# Binding a nanobody to the strands of a DUF4307 domain

How does a protein get a grip on a surface made mostly of β-strands? Such a site offers backbone groups that accept partners only in the right geometry, among side chains that are here largely small: valines, threonines and serines, with a few charges. That was the problem posed by our target, a DUF4307 domain-containing protein from Candidatus Phosphoribacter hodrii.

Target sequence: MSSQRPRITPGTGKWWALGIAFTLAFTGFASWKVLSVADQAIDVTLTAVSVVDDRTTVVTFDLHRPPAQAVVCTVQAQDQRKAVVGTVTVDLPPATERTTTHQVTVKTTTRAFTGLVHDCVRA

Starting nanobody: QVQLVESGGGPVEAGGSLRLSCAASGRTYSNLVMAWFRQAPGKEREFLSVLLMGTDTTSIADSVKGRFTMSRDPAKITVYLQMNGLKPEDTAVYYCAAVRIHGYLRLDDPDNYDDWGQGTQVTVSS

The predicted pose of the binder on its target:
Amino acid sequence: MSSQRPRITPGTGKWWALGIAFTLAFTGFASWKVLSVADQAIDVTLTAVSVVDDRTTVVTFDLHRPPAQAVVCTVQAQDQRKAVVGTVTVDLPPATERTTTHQVTVKTTTRAFTGLVHDCVRA
Amino acid sequence: QVQLVESGGGPVEAGGSLRLSCAASGRTYSNLVMAWFRQAPGKEREFLSVLLMGTDTTSIADSVKGRFTMSRDPAKITVYLQMNGLKPEDTAVYYCAAVRIHGYLRLDDPDNYDDWGQGTQVTVSS
């Protein structure tokens, strides 16, 4: 009595081939989707916060985006209690470079402790 | 390193005016910050004004607001401090300072500035 494990019999081979083909197609599709999403991503890197006076803070950041994508960013200044003491919305037009540096002046009601880029969205 | 040279100080009568200049040279940057401080005898350095080259943002200390104005030469990295209505209390050594924007900076704190000029004496007689 010799029974090969059911890895190689007529008819089973095509099921194994279909399983392998599906796995490769799924992996390839998933990989393509991940790379496509990464290519369309909008990312912001905060590079500096300069507290100028009791009413003024300058936030410096790098914007990473698809080159032709116009972006609108909301920039905030916060006090030590993380209360928002100033906010400004800036329109950032399309650029030829994927990464651009921006300095945004935020007027505040009181002296800020820090600043941040709250979000950036497609225009 | 940024090299800073102040000029324009000297004696002046009360109520008079002076314009101080600070020329920057060496390794300069578009994100450079330049500021004016003063130090009277026996006192700590006092913040007067700051200008951010990248945004042309300025600030003047409340103690001298309305009398002092900071400006820049658009063609070169030179800043000016126009001082009007001078009082004997304004007698001090006036310093120019510079720093490149990075990380987190409070721009009215002299400890945040990397490069300093030699200082220029302003003496206001009564």

Residues are numbered sequentially along each chain, not by an antibody scheme. Every structure and binding effect here, however plausible, was computed rather than measured.

At the start, the binder's CDR3 ran alongside target Val49 to Val52, hydrogen-bonding backbone to backbone, while its CDR2 lay against target Val52, Asp53 and their neighbours. Each design made one substitution in the running best and was compared with it.

## 1. T57V

T57V was predicted to stabilize the complex. In CDR2, binder Thr57 had rested against target Val52 and hydrogen-bonded to target Thr105. Valine, nearly the same shape with a methyl in place of the hydroxyl, gave up that bond and made nonpolar contact with both. This valine-rich patch apparently valued burial more than the hydrogen bond. Val57 was carried forward.

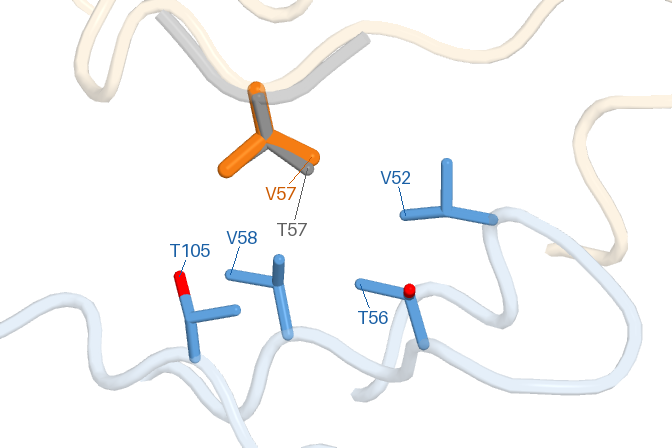
T57V among target Val52, Thr56, Val58 and Thr105, with the old side chain gray, the new one orange and target residues blue. Throughout, dashed lines are the polar contacts of just the one model drawn; the text counts only contacts that most of the models share.

## 2. R106Y

What R106Y produced was tighter predicted binding. Binder Arg106, in CDR3, had held its positive charge close to target Arg111. Tyrosine removed that pairing, laid its ring against target Val51 and hydrogen-bonded to the backbone of target Phe113. Relief of repulsion and the new contacts probably both helped, and Tyr106 joined the running best.

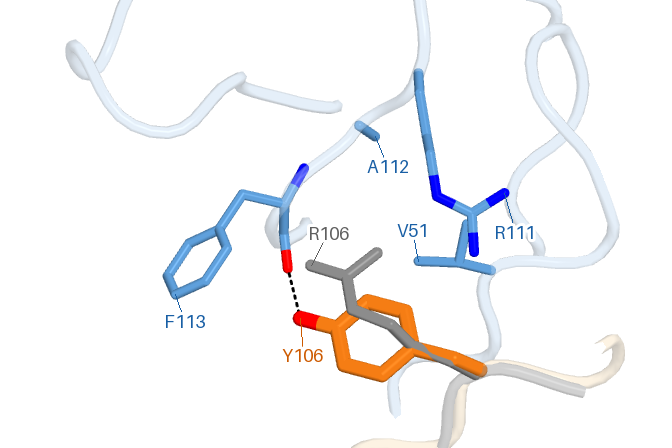
R106Y beside target Val51, Arg111, Ala112 and Phe113.

## 3. L107I

L107I proved strongly affinity-reducing in the prediction. Binder Leu107, in CDR3, had lain across target Ser50 and Val52, its backbone bonded to target Val51. Isoleucine kept the backbone bond and the Val52 contact but lost Ser50. Moving the branch closer to the backbone seems to have spoiled the fit, so leucine stayed.

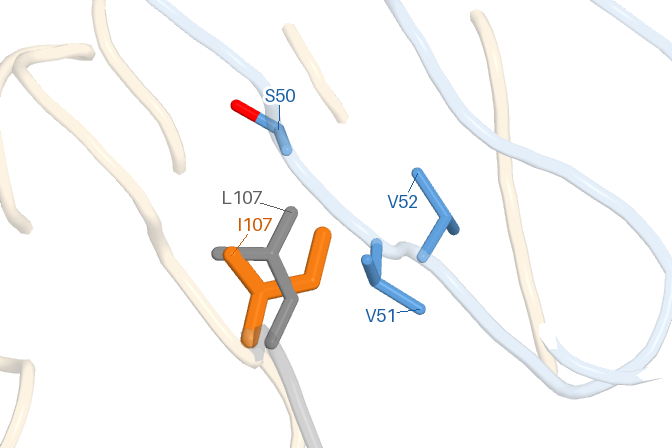
L107I with target Ser50, Val51 and Val52.

## 4. L105I

When L105I was modelled, the complex was destabilized. Binder Leu105 sat in the middle of the paired CDR3 stretch, with backbone hydrogen bonds to target Val49 and Val51. Isoleucine kept them, so the contacts did not explain the loss. Leucine was retained.

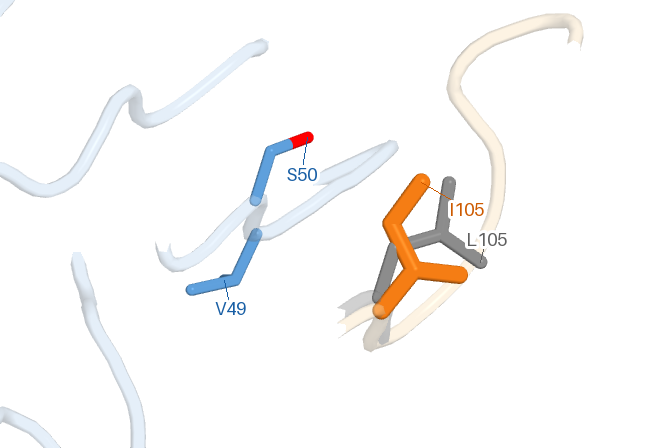
L105I next to target Val49 and Ser50.

## 5. S59R

With S59R, the binder was predicted to be a far looser partner. Binder Ser59, in CDR2, had nestled against target Asp53 and hydrogen-bonded to it. Arginine might seem a natural match for an aspartate, but this variant could not be placed reliably on the target. Its length may have been the difficulty. Serine remained.

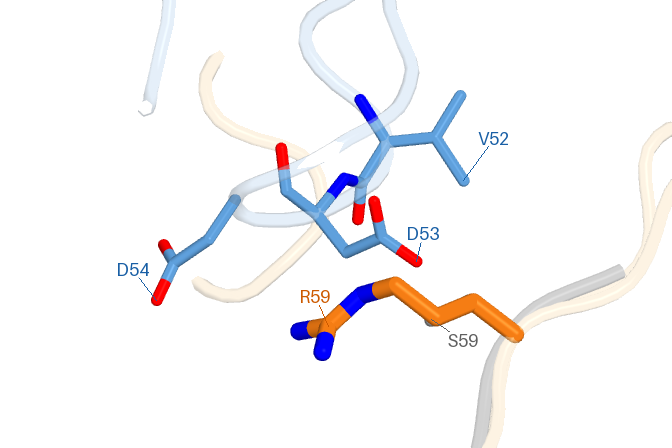
S59R laid onto the earlier design's pose, near target Val52, Asp53 and Asp54.

## 6. L105V

L105V was computed to destabilize the complex severely. Valine preserved the binder's backbone bonds to target Val49 and Val51 and even added contact with target Ser50, so again the contacts gave no explanation. Valine and isoleucine both branch at the β-carbon, which may be awkward here despite their usual liking for strands. Leu105 stayed.

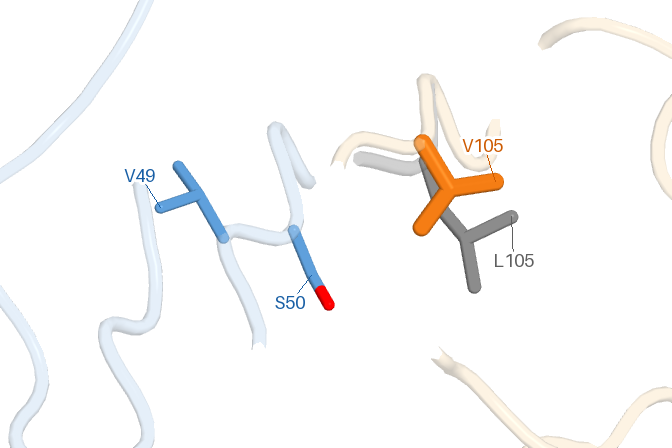
L105V next to target Val49 and Ser50.

## 7. L107W

The predicted result of L107W was much weaker binding. Where binder Leu107 had fitted over target Ser50 and Val52, tryptophan left the model with no dependable binding arrangement. A rigid double ring was probably too much for a position held so close to the target strand. Neither an isomer nor a larger hydrophobe had matched leucine, which was kept.

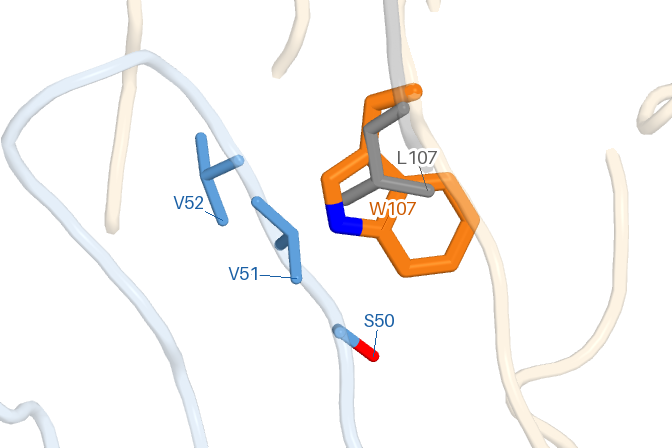
L107W with target Ser50, Val51 and Val52.

## 8. V57W

V57W fell in the strongly affinity-reducing class, by prediction. In the running best, binder Val57 was tucked against target Val52, Val58 and Thr105. With tryptophan, the position of the binder became uncertain. The likely reading is that this patch had room only for a compact nonpolar group. Valine stayed.

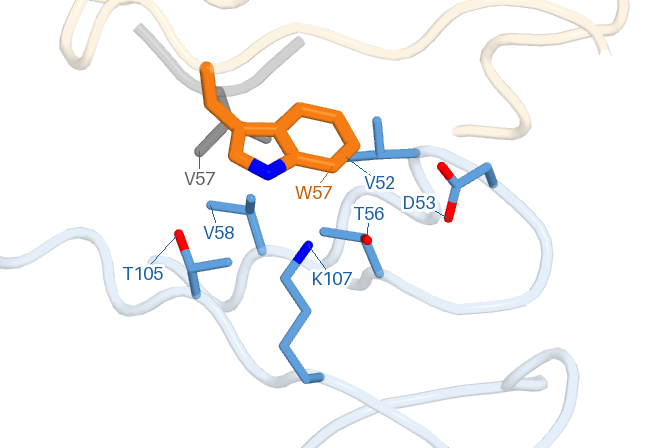
V57W laid onto the earlier design's pose, among target Val52, Asp53, Thr56, Val58, Thr105 and Lys107.

## 9. S59G

Modelling S59G gave a less stable complex. Without its side chain, binder position 59 lost the hydrogen bond to target Asp53 and only grazed that residue and target Val52. Being small was apparently not enough: a hydroxyl is a good donor to a carboxylate, and glycine offered no replacement. Serine was kept.

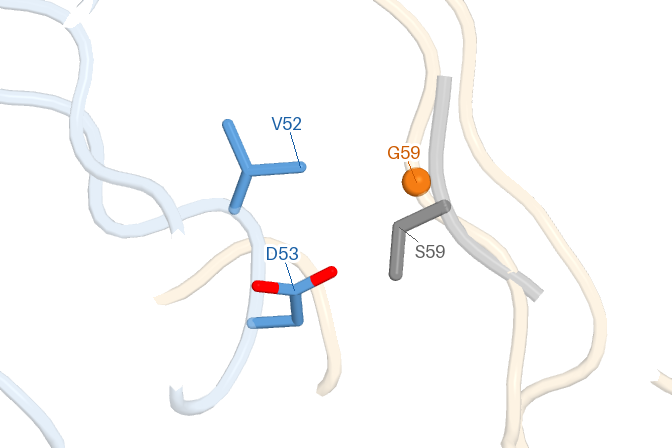
S59G near target Val52 and Asp53.

## 10. Y106H

Given Y106H, the target was expected to find the binder a looser partner. Histidine still touched target Val51, but it hydrogen-bonded to target Arg111 instead of the Phe113 backbone. The shorter ring presumably could not reach as far as tyrosine's hydroxyl, and the new bond did not seem to compensate. Tyr106 remained.

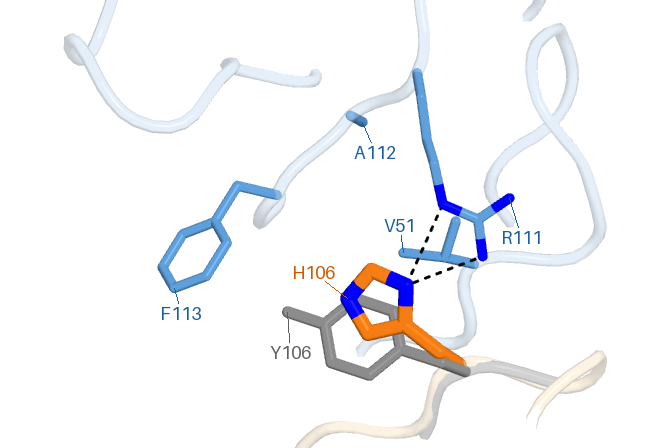
Y106H beside target Val51, Arg111, Ala112 and Phe113.

## 11. Y104L

Y104L stabilized the predicted complex. In the starting design, binder Tyr104 of CDR3 had reached target Val49, Val51 and Phe113, but in the running best it lay against Val49 alone. Leucine kept that contact, so its own interactions did not explain the gain. Binder Tyr106 now also leaned on target Phe113, suggesting that the smaller neighbour let it settle in. Leu104 was carried forward.

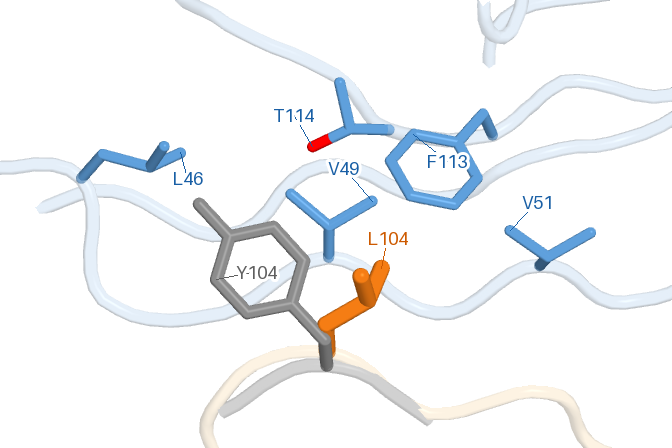
Y104L among target Leu46, Val49, Val51, Phe113 and Thr114.

## 12. S59R

Made in the new running best, S59R produced much weaker predicted binding. This time the binder's arginine could be placed: it touched target Val52 and Asp53 and replaced serine's hydrogen bond with a salt bridge to Asp53. But it also came close to target Lys107. That like charge, along with the extra bulk, plausibly outweighed the salt bridge. Serine stayed.

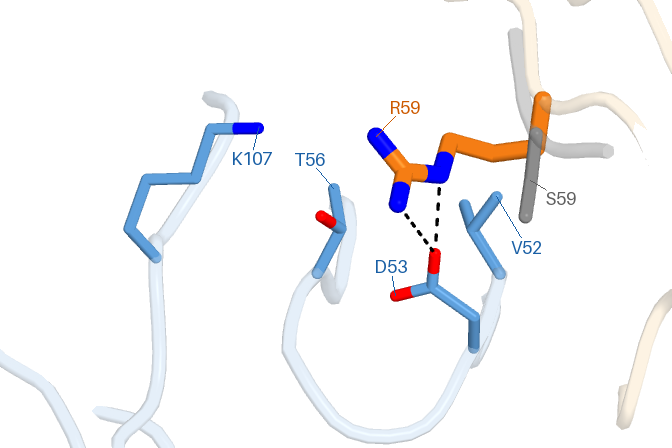
S59R near target Val52, Asp53, Thr56 and Lys107.

## 13. G103E

The prediction classed G103E as affinity-reducing. Binder Gly103, in CDR3, had made backbone hydrogen bonds to target Thr47 and Val49. Glutamate kept only the Val49 bond, and over in CDR2, binder Val57 lost touch with target Thr105. Glycine may have allowed a close approach or backbone shape that glutamate could not, and it was retained.

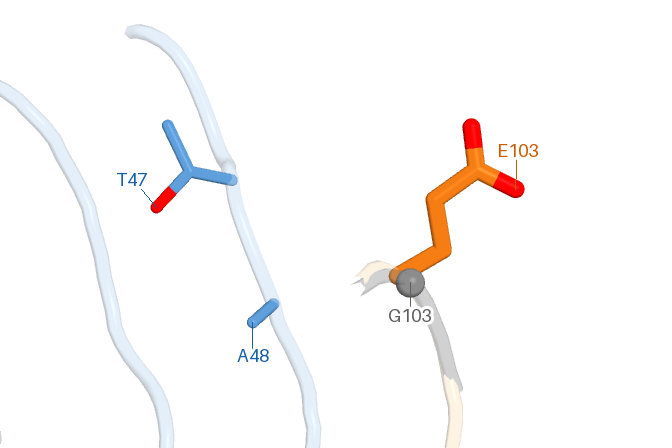
G103E next to target Thr47 and Ala48.

## 14. Y106G

When Y106G was modelled, the complex was greatly destabilized. Binder Tyr106 had been resting on target Val51 and Phe113 and bonding to the Phe113 backbone. Glycine merely brushed target Val51 and Arg111. It had no charge to repel Arg111, so the result suggested that tyrosine contributed much more than the removal of a repulsion. Tyrosine stayed.

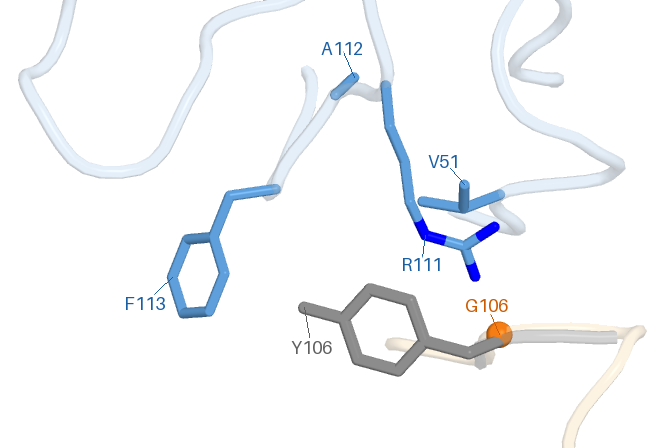
Y106G beside target Val51, Arg111, Ala112 and Phe113.

## 15. S59L

S59L made the binder a far looser partner in the model. Leucine touched target Val52 and Asp53 but could not hydrogen-bond to the carboxylate as serine had. Meanwhile binder Leu52 lost target Val52, and binder Val57 lost target Val52 and Thr105. The larger side chain seems to have pushed its CDR2 neighbours off their patch. Ser59 was kept.

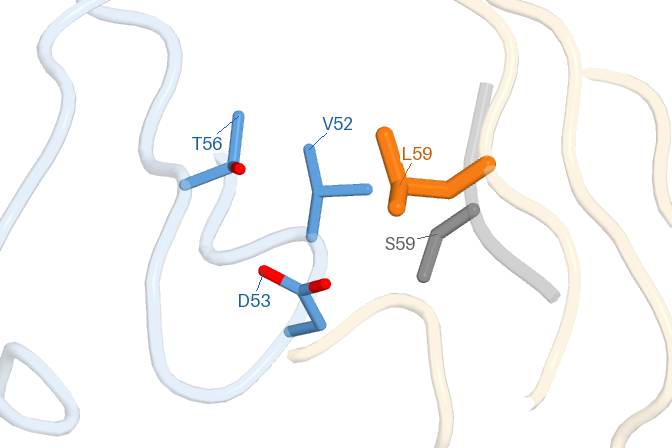
S59L near target Val52, Asp53 and Thr56.

## 16. I101V

I101V left the predicted stability of the complex about the same. Binder Ile101, in CDR3, had only skimmed target Ala48, Ser50, Thr60 and Gln103, and valine did likewise. With so little contact, one carbon fewer apparently mattered little. The running best kept isoleucine.

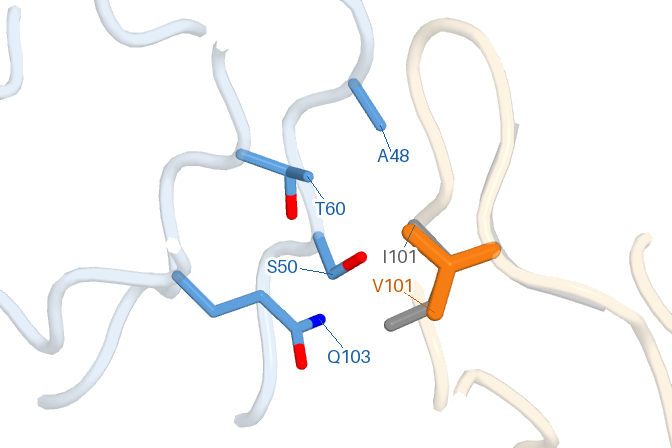
I101V with target Ala48, Ser50, Thr60 and Gln103.

## 17. L104S

What L104S yielded was weaker computed binding. Binder Leu104 had sat against target Val49, which the small, polar serine hardly reached. Binder Gly103 also lost its backbone bond to target Thr47. Leucine's nonpolar contact may therefore have steadied this end of the strand pairing, and leucine stayed.

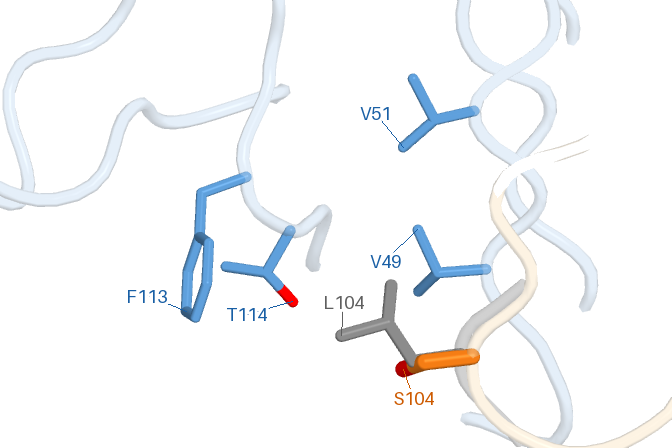
L104S among target Val49, Val51, Phe113 and Thr114.

## 18. Y106A

Y106A came out as affinity-reducing in the prediction. Alanine made only glancing contact with target Val51 and Arg111, giving up the ring contacts and the bond to the target Phe113 backbone. The loss was milder than with glycine, perhaps because alanine leaves the backbone less flexible. Tyr106 was retained.

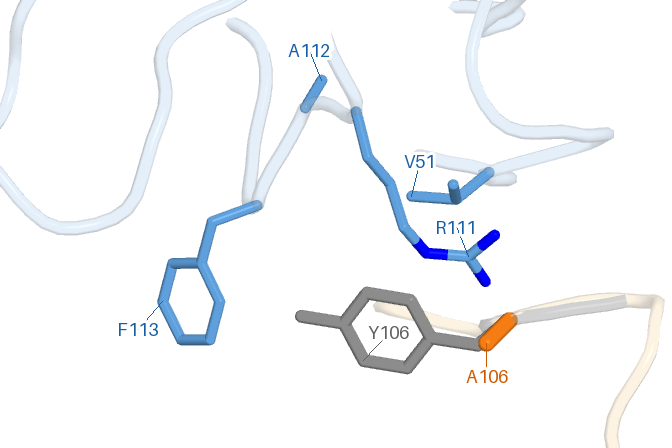
Y106A beside target Val51, Arg111, Ala112 and Phe113.

## What this target wants

The best design overall carried T57V, R106Y and Y104L. It was predicted to bind far better than the starting nanobody, with a confidently modelled interface.

Final sequence: QVQLVESGGGPVEAGGSLRLSCAASGRTYSNLVMAWFRQAPGKEREFLSVLLMGTDVTSIADSVKGRFTMSRDPAKITVYLQMNGLKPEDTAVYYCAAVRIHGLLYLDDPDNYDDWGQGTQVTVSS

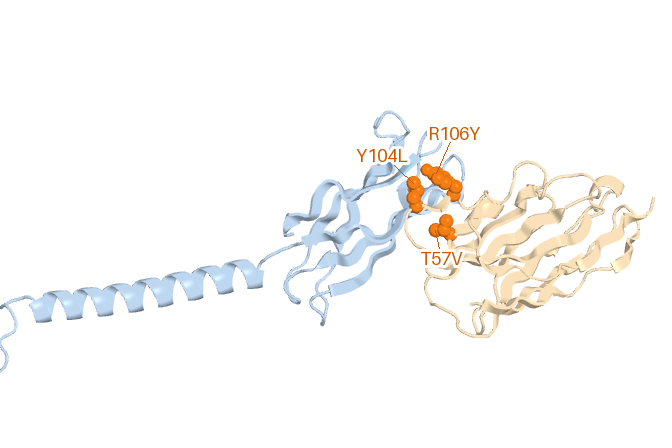
The whole final complex, with the target pale blue, the binder pale orange and the side chains that differ from the start as orange spheres.

The predictions favored a CDR3 paired backbone to backbone with target Thr47, Val49 and Val51. Along that binder stretch they preferred glycine at 103, a medium-sized hydrophobe at 104 against target Val49, and leucine at both 105 and 107. At binder position 106 they favored tyrosine, its ring against target Val51 and Phe113 and its hydroxyl able to reach the backbone. Binder Asp108 formed a salt bridge with target Arg111, though it was never varied.

In CDR2, the predictions favored a compact valine at 57, sharing target Val52 and Val58 with binder Leu52, and serine at 59 as a small hydrogen-bond donor to target Asp53.

They counted against positive charge near target Arg111 or Lys107, and, on the binder, against bulk at 57, 59 or 107, β-branching at 105 or 107, glutamate at 103, and cutting 59, 104 or 106 down to a stub. In these models, the target rewarded side chains that fitted closely without disturbing their neighbours or the paired backbone.